The target was pyroglutamyl-peptidase 1 from Chironomidae, the non-biting midges, although the sequence used may cover only one domain. Enzymes of this family remove pyroglutamate from the amino terminus of peptides.

Target sequence: MESKNRIIVTGYDVFEGHERKNASWEAVNILPKEIKIDDKKFKIKKLKVEVKYAAVDKIVEEIWKKDPYLVVHVGVHGYASKIKIEKCAINEFPMRDYASKTLNNPVLCLENAGKCDILHTKIDVDTITKYLNENHRNMYESSCDVGKYLCGYIYLKSLDKNPTKTLFIHVPCIDKPFNTKDTSAAIYKIIEQCLITPLLE

Starting design, a helical minibinder of 85 residues: SEFLRLIAEAESSEEILELVRQYPDEAIEVLTEYRLNNGGSEDEEAGEAAFRIMKAIDKRDRGQASDMMQSPEFIREFIRELAAE

Modelled complex:
């Protein structure tokens, strides 16, 4: 039973708002509102996330209460030259957020996975990466290097909610080398493949 | 600046990290400007320094480069913690 036809895509907010841009939000914000695969139509809902542990905790709970079909979190990578499709998140978060908050314990005791070391998506990242490099553009790479701060934090929290429906994409900085349209198109192509590629066992 | 020259002349990631430890305020300034300009800089020397610093940090503690691009305050916190080690 498909009780939801919603795809949630998040990007990160900028600091100071309108003076600077965040490549992840800029690309997410211009995604089409819908995606059609065969006879199925999915709505893409775009959410902007603040760079705070508390904001991530709140938005992850709100997202997953809605029972989405797919959740894709997008963040910027400072020097990547390819779109990085992340396979895992490590459970260790020692850093203070910009509200001067640290976690009580840098290792989370997760609702479903407990005190794990690492969680992996069940989405077949390697197959998707290979397919897109061969059939779209050679601009993608698989990665298990999402980091130990807010990008890793949101990924781990959503993976704990449902690893069969959760993915993280790191995107390069704008025009280094891809413009926003190309980055957004790459995210869209990854989403298409998530909808049709069999999950890992 | 002298910091930018030292970073450009560094021969290893360890040397770059040690320069960051010695000059944390300069590293913060360079990385913050890089972030605010979408990962670039009109000053090529400063942009290259930022790139080299981020690569060295990522080599030490994988994934931190993406987290630094999330906010200028994160850059400051991370660099100050690195320098305090």
């Amino acid at each position: 039973m498909e009780s939801k036809n919603r795809i949630i895509v998040t990007g990160y907010d900028v600091f100071e708002g309108h003076e600077r841009k965040n490549a992840s939000w800029e690309a997410v914000n211009i995604l089409p509102k819908e995606i059609k695969i065969d006879d199925k139509k999915f709505k893409i809902k775009k959410l902007k996330v603040e760079v705070k542990y508390a904001a991530v905790d709140k938005i992850v709970e709100e997202i997953w209460k809605k029972d989405p079909y797919l959740v894709v979190h997008v963040g910027v990578h400072g020097y990547a030259s390819k779109i990085k499709i992340e396979k895992c998140a490590i459970n260790e978060f020692p850093m203070r957020d910009y509200a001067s908050k640290t976690l009580n314990n840098p290792v989370l005791c997760l609702e479903n996975a407990g005190k794990c070391d690492i969680l992996h998506t069940k989405i077949d990242v390697d197959t998707i990466t290979k397919y897109l490099n061969e059939n779209h553009r050679n601009m993608y790479e698989s990665s298990c290097d999402v980091g130990k701060y807010l990008c890793g934090y949101i990924y781990l929290k959503s993976l704990d909610k449902n690893p069969t429906k959760t993915l993280f994409i790191h995107v390069p900085c704008i025009d280094k080398p891809f413009n926003t349209k190309d980055t957004s198109a790459a995210i869209y192509k990854i989403i298409e493949q998530c909808l049709i590629t069999p999950l890992l066992e | 600046s002298e910091f930018l020259r030292l970073i450009a002349e560094a021969e290893s990631s360890e040397e770059i990290l040690e320069l960051v430890r010695q000059y944390p305020d300069e590293a913060i300034e360079v990385l913050t400007e890089y972030r605010l300009n979408n990962g670039g800089s009109e000053d090529e020397e400063a942009g290259e320094a930022a790139f080299r610093i981020m690569k060295a940090i990522d080599k030490r503690d994988r994934g931190q480069a993406s987290d630094m691009m999330q906010s200028p305050e994160f850059i400051r916190e991370f660099i100050r913690e690195l320098a305090a080690e």

The site was made mostly of loops. It took in the target's Phe15 to Arg20, Val76 to Tyr79, Met95 to Tyr98, and a stretch from Asp145 to Tyr149 that led into a helix at Leu150 and Cys151. The binder faced these with its third through sixth helices. The structures and every effect on binding described here came from computation, and none was measured.

## Design 1: Gly39Phe

With Gly39Phe, the binder was predicted to hold the target less tightly. Gly39 sat in a binder loop and only grazed the target's Cys173 and Lys176. The variant could not be placed reliably on the target, so its contacts were unknown. The loop may have needed glycine's flexibility or lacked room for a ring.

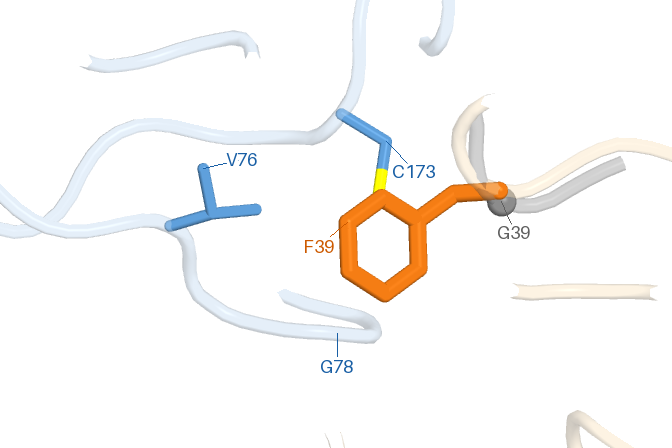
Gly39Phe laid onto the earlier design's pose near Val76, Gly78 and Cys173, with the old side chain gray, the new one orange and target residues blue. Dashes in these pictures mark polar contacts in a single prediction; a bond that most other predictions lack is treated as absent in the text.

## Design 2: Asp67Phe

Asp67Phe, compared with the best design so far, was predicted to reduce affinity. Asp67, in the binder's fifth helix, had rested against the target's Tyr149 and hydrogen-bonded to the backbone of Lys148, Tyr149 and Cys151. No dependable pose emerged for the variant, but a phenyl ring could not have replaced those bonds.

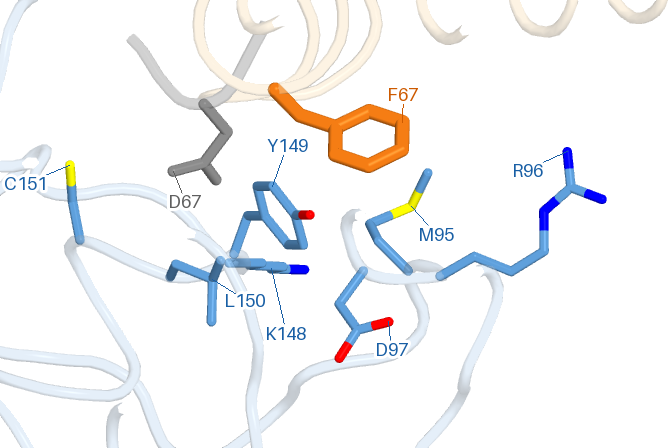
Asp67Phe with the target's Met95 to Asp97 and Lys148 to Cys151.

## Design 3: Glu73Leu and Glu77Gln

Glu73Leu with Glu77Gln brought a large gain in predicted affinity, and both swaps in the sixth helix were carried forward. Leu73 lay against the target's Phe15 and Tyr98, as the glutamate had. Gln77 stayed against the target's Arg96 but gave up the salt bridge. Elsewhere, the binder's Ala65 gained a backbone hydrogen bond with Gly78, while its Asn37 lost a bond to Arg20.

Leucine plausibly suited the aromatic rings better than a carboxylate did, and shedding negative charge near the target's Asp97 may have helped. Neither swap was tested alone, so the credit belonged to the pair.

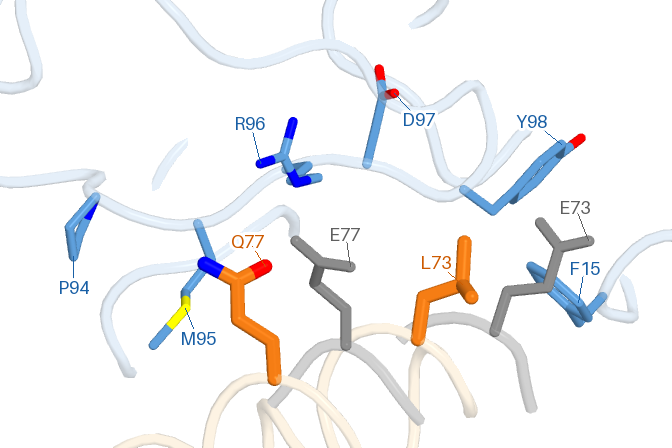
Glu73Leu and Glu77Gln with the target's Phe15 and Pro94 to Tyr98.

## Design 4: Phe51Met

The Phe51Met variant's predicted affinity sank far below that of the best design so far. Phe51, in the fourth helix, had leaned on the target's Tyr79, which methionine scarcely reached. The binder's Ala65 also lost its contacts with His77, Gly78 and Tyr79. A flexible chain seemed a poor substitute for a broad, rigid ring here.

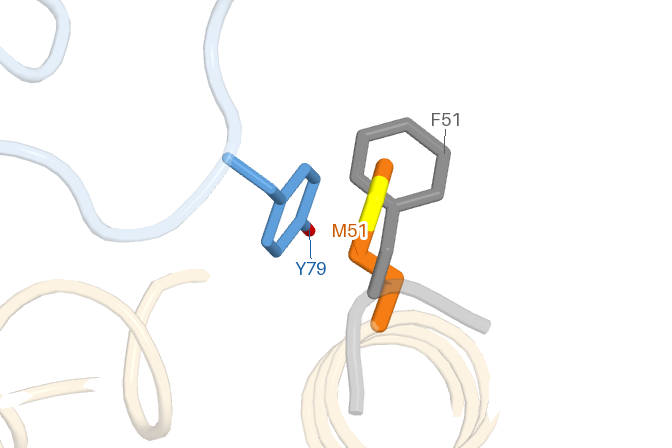
Phe51Met beside the target's Tyr79.

## Design 5: Phe51Pro

With Phe51Pro, the binder appeared in the prediction to bind far less tightly. Proline also made only glancing contact with the target's Tyr79, and Ala65 again parted from His77. Proline may have strained the helix, but the loss shared with methionine suggested that the missing aromatic contact mattered.

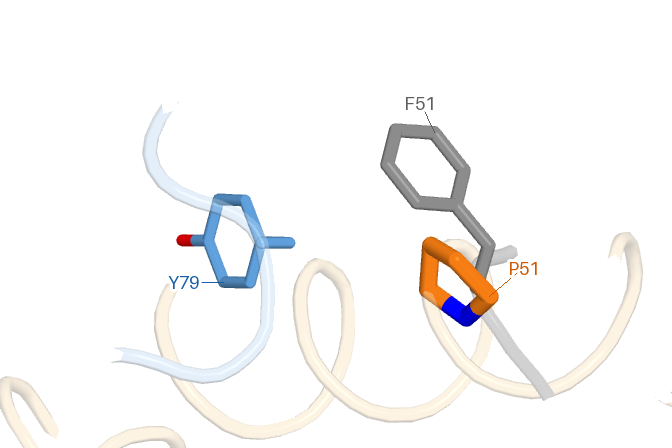
Phe51Pro beside the target's Tyr79.

## Design 6: Leu36Ala

Leu36Ala was predicted to enhance affinity over the best design so far, and it was kept. Leu36, in the third helix, had pressed against the target's His18 and Glu19, whereas alanine only brushed them. Leucine's branched, nonpolar side chain may have fitted this polar edge awkwardly, though no new contact accounted for the gain.

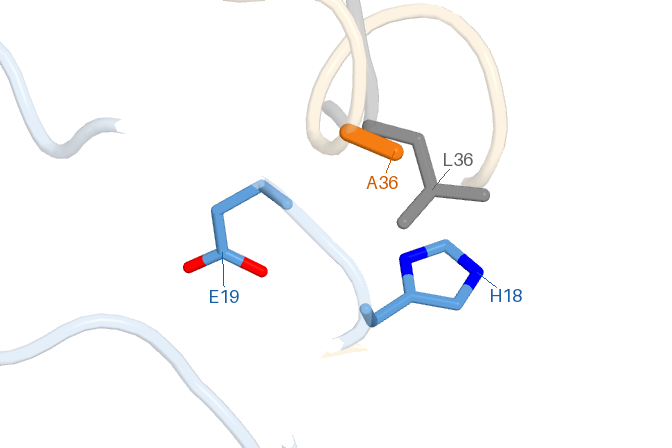
Leu36Ala beside the target's His18 and Glu19.

## Design 7: Gln64Thr

Gln64Thr gave a gain in predicted affinity and joined the best design so far. Neither side chain at this position in the fifth helix kept steady contact with the target. Farther along the binder, Leu73 gained contacts with the target's Arg96 and Asp97. Any effect was presumably indirect, and the contacts left its cause open.

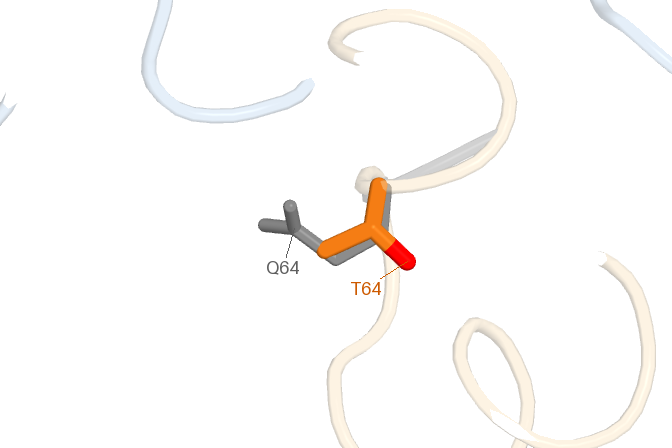
Gln64Thr, with no target residue close enough to be drawn.

## Design 8: Met54Leu and Leu73Ile

With Met54Leu and Leu73Ile, predicted affinity stayed about level, and the pair was not adopted. Leu54, in the fourth helix, covered the target's Gly78 and Tyr79 as methionine had. Ile73 kept Arg96 but exchanged Asp97 for Tyr98, which also drew new contacts from the binder's Arg35, Gln70 and Ser71. Both positions seemed to accept a similar hydrophobic residue, although opposing effects could have cancelled.

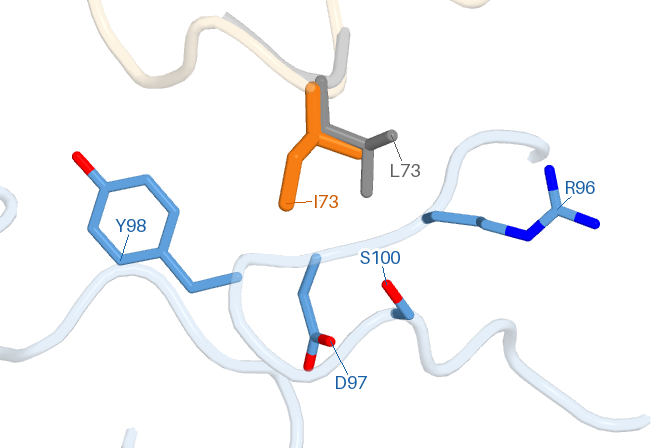
Leu73Ile with the target's Arg96, Asp97, Tyr98 and Ser100.

## Design 9: Asp67Asn

With Asp67Asn, the binder was expected to hold the target much less tightly. Aspartate had nestled against the target's Gly147 to Tyr149, bonding to the backbone of Lys148 and Tyr149. Asparagine kept the Lys148 bond and still touched Tyr149, but lost the rest, and the binder's Gln77 came away from Arg96.

Since the two side chains are nearly the same size, chemistry was the likelier cause. Backbone NH groups near the start of a helix often welcome a carboxylate, and an amide offers one accepting oxygen and no charge.

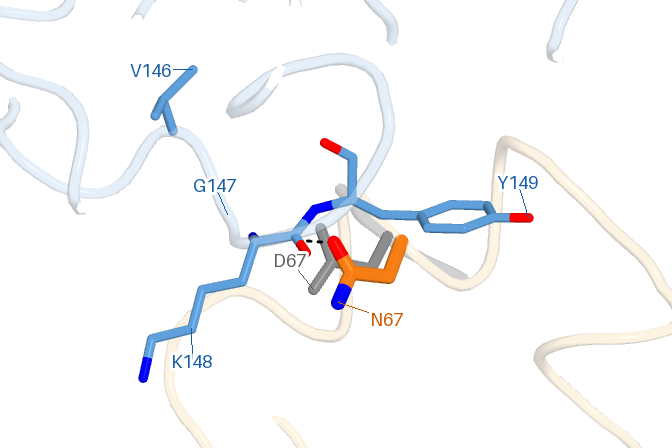
Asp67Asn with the target's Val146 to Tyr149.

## Design 10: Asp67Glu

Asp67Glu, set against the best design so far, was predicted to lower affinity. Glutamate kept the charge and extended the backbone hydrogen bonds to the target's Leu150, Cys151 and Gly152. However, the binder's Gln70 lost its contact with Tyr149 and its bond to Leu150. The longer side chain may have intruded on its neighbor's place, so additional bonds did not add up to a better interface.

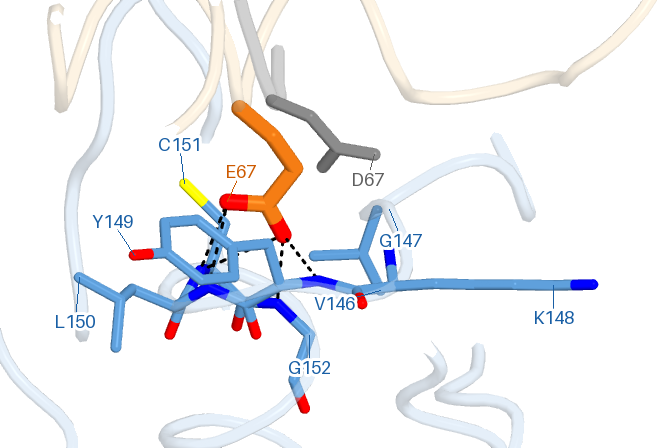
Asp67Glu with the target's Val146 to Gly152.

## Design 11: Met69Ile and Gln70Glu

Met69Ile with Gln70Glu produced a large loss of predicted affinity. Both residues, in the fifth helix, kept their target partners: Ile69 met Val76 and Gly78, while Glu70 lay along Tyr149 to Cys151 and retained the backbone bonds. The binder's Leu73 and Gln77 both lost touch with Arg96. A second carboxylate close to Asp67 or a branched side chain at position 69 could have been costly, but the local contacts did not explain the drop or separate the swaps.

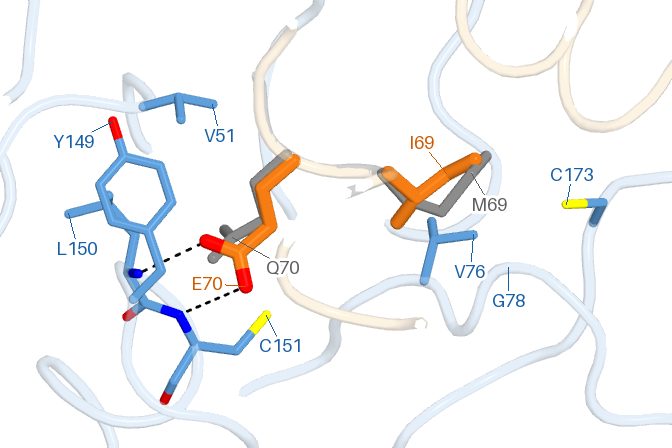
Gln70Glu and Met69Ile with target residues including Val76, Gly78 and Tyr149 to Cys151.

## Design 12: Met69Ser

The Met69Ser variant's computed affinity fell below that of the best design so far. Methionine had lain across the target's Val76 and Gly78. Serine still touched Val76 and formed a hydrogen bond to the Gly78 backbone, while the binder's Phe78 lost contact with the target's Met95. The new bond apparently did not make up for losing a long nonpolar side chain.

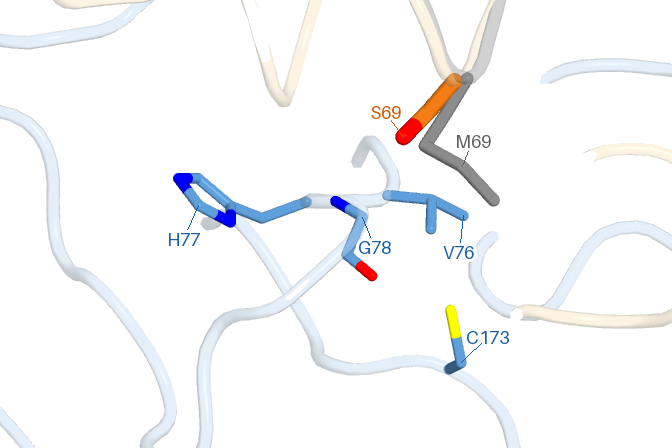
Met69Ser with the target's Val76, His77, Gly78 and Cys173.

## Design 13: Gln70Ser

With Gln70Ser, the modelled binder held the target less tightly. Glutamine had run along the target's Tyr149 to Cys151 and bonded to the backbone of Leu150 and Cys151. Serine touched only Tyr149 and was probably too short to reach the start of that helix.

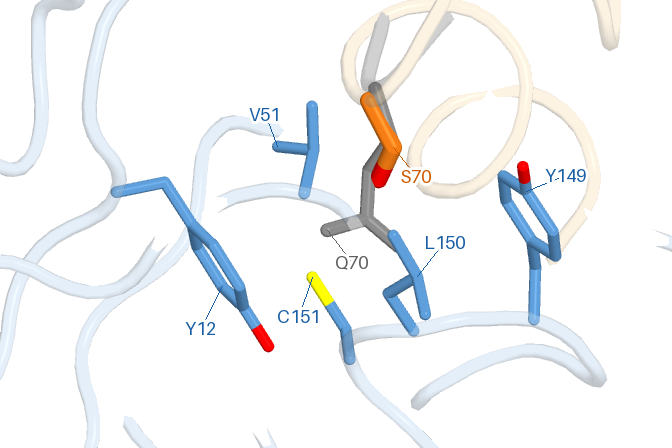
Gln70Ser with the target's Tyr12, Val51 and Tyr149 to Cys151.

## Design 14: Asp67Gln and Gln70Asn

Asp67Gln with Gln70Asn was predicted to reduce affinity sharply. Gln67 still touched the target's Tyr149, but bonded to the backbone of Leu150 instead of Lys148 and Tyr149. Asn70 left that segment for Tyr12, Val51 and Asn22. The whole pose shifted, and the binder's Arg35 lost its salt bridge with Glu19. The swaps could not be judged separately, but the result fitted the idea that Asp67 and Gln70 helped hold the binder in register.

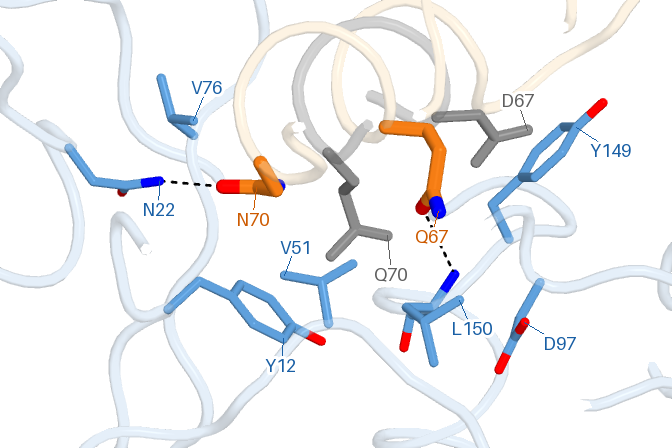
Gln70Asn and Asp67Gln with target residues including Tyr12, Asn22, Val51, Tyr149 and Leu150.

## Design 15: Glu81Phe

Glu81Phe left predicted affinity roughly unchanged and was not kept. Glu81, in the sixth helix, had touched the target's Met95, but the ring found no steady partner. The binder's Leu73 traded Arg96 and Asp97 for Phe15, and Gln77 lost its bond to the Arg96 backbone. These particular contacts seemed dispensable or easily offset.

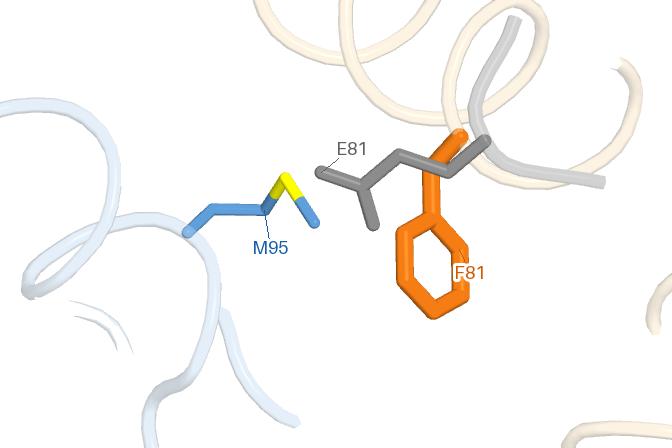
Glu81Phe near the target's Met95.

## Design 16: Ala36Met

The Ala36Met variant's predicted affinity stayed about level with the best design so far, so alanine remained. Methionine settled against the target's His18, which alanine had only skimmed. Size alone therefore did not explain leucine's poorer showing here, and an unbranched chain may simply have adapted more easily.

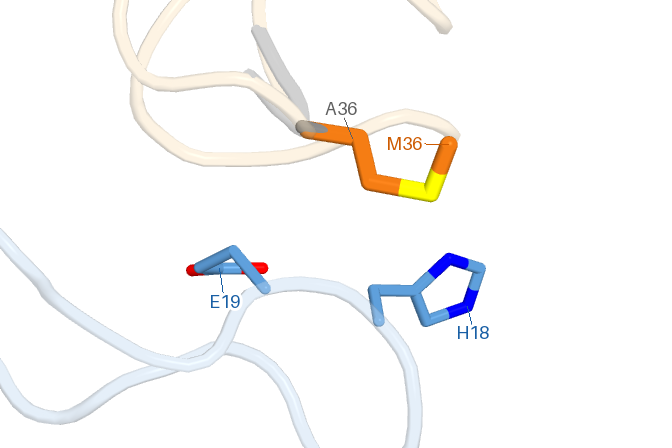
Ala36Met beside the target's His18 and Glu19.

## The final design

The best overall was Design 7, which carried Leu36Ala, Gln64Thr, Glu73Leu and Glu77Gln. Its predicted affinity was far above that of the starting design, and its interface was modelled with confidence.

Final sequence: SEFLRLIAEAESSEEILELVRQYPDEAIEVLTEYRANNGGSEDEEAGEAAFRIMKAIDKRDRGTASDMMQSPLFIRQFIRELAAE

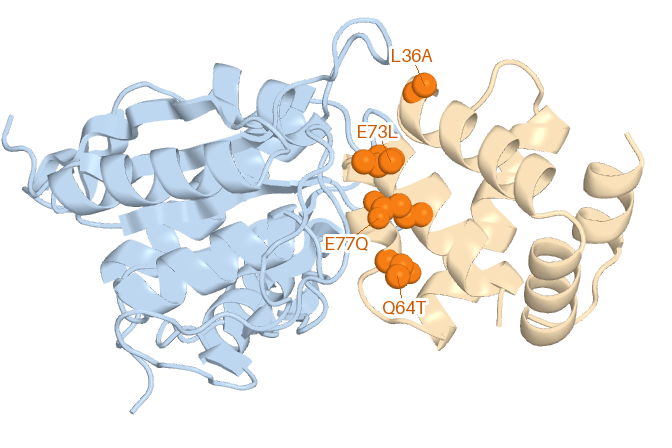
The whole final complex, with the target pale blue, the binder pale orange and the side chains that differ from the start as orange spheres.

## What the target wanted

The predictions favored a short carboxylate against the target's Lys148 and Tyr149 backbone, supplied by the binder's Asp67, and a long neutral amide reaching Leu150 and Cys151, supplied by Gln70. They also favored an aromatic ring at binder position 51 against Tyr79, and methionine at 69 over Val76 and Gly78. Every design that altered one of these positions lost predicted affinity.

Toward the target's Met95 to Tyr98 loop, a hydrophobic residue at binder position 73 together with glutamine at 77 was favored over two glutamates, even at the cost of a salt bridge. Alanine or methionine suited position 36 better than leucine, and threonine was preferred to glutamine at 64 for unclear reasons. Positions 54 and 81 seemed tolerant in the limited tests made. The binder's Asp58 on Tyr79, Arg62 on Asp145, and Phe74 and Phe78 on Met95 also formed part of the interface, but were never varied.

The predictions argued against phenylalanine in place of the binder's Gly39, losing the ring at 51, neutralizing or lengthening Asp67, and shortening the side chain at 69 or 70. They also warned against trading an established fit for extra hydrogen bonds.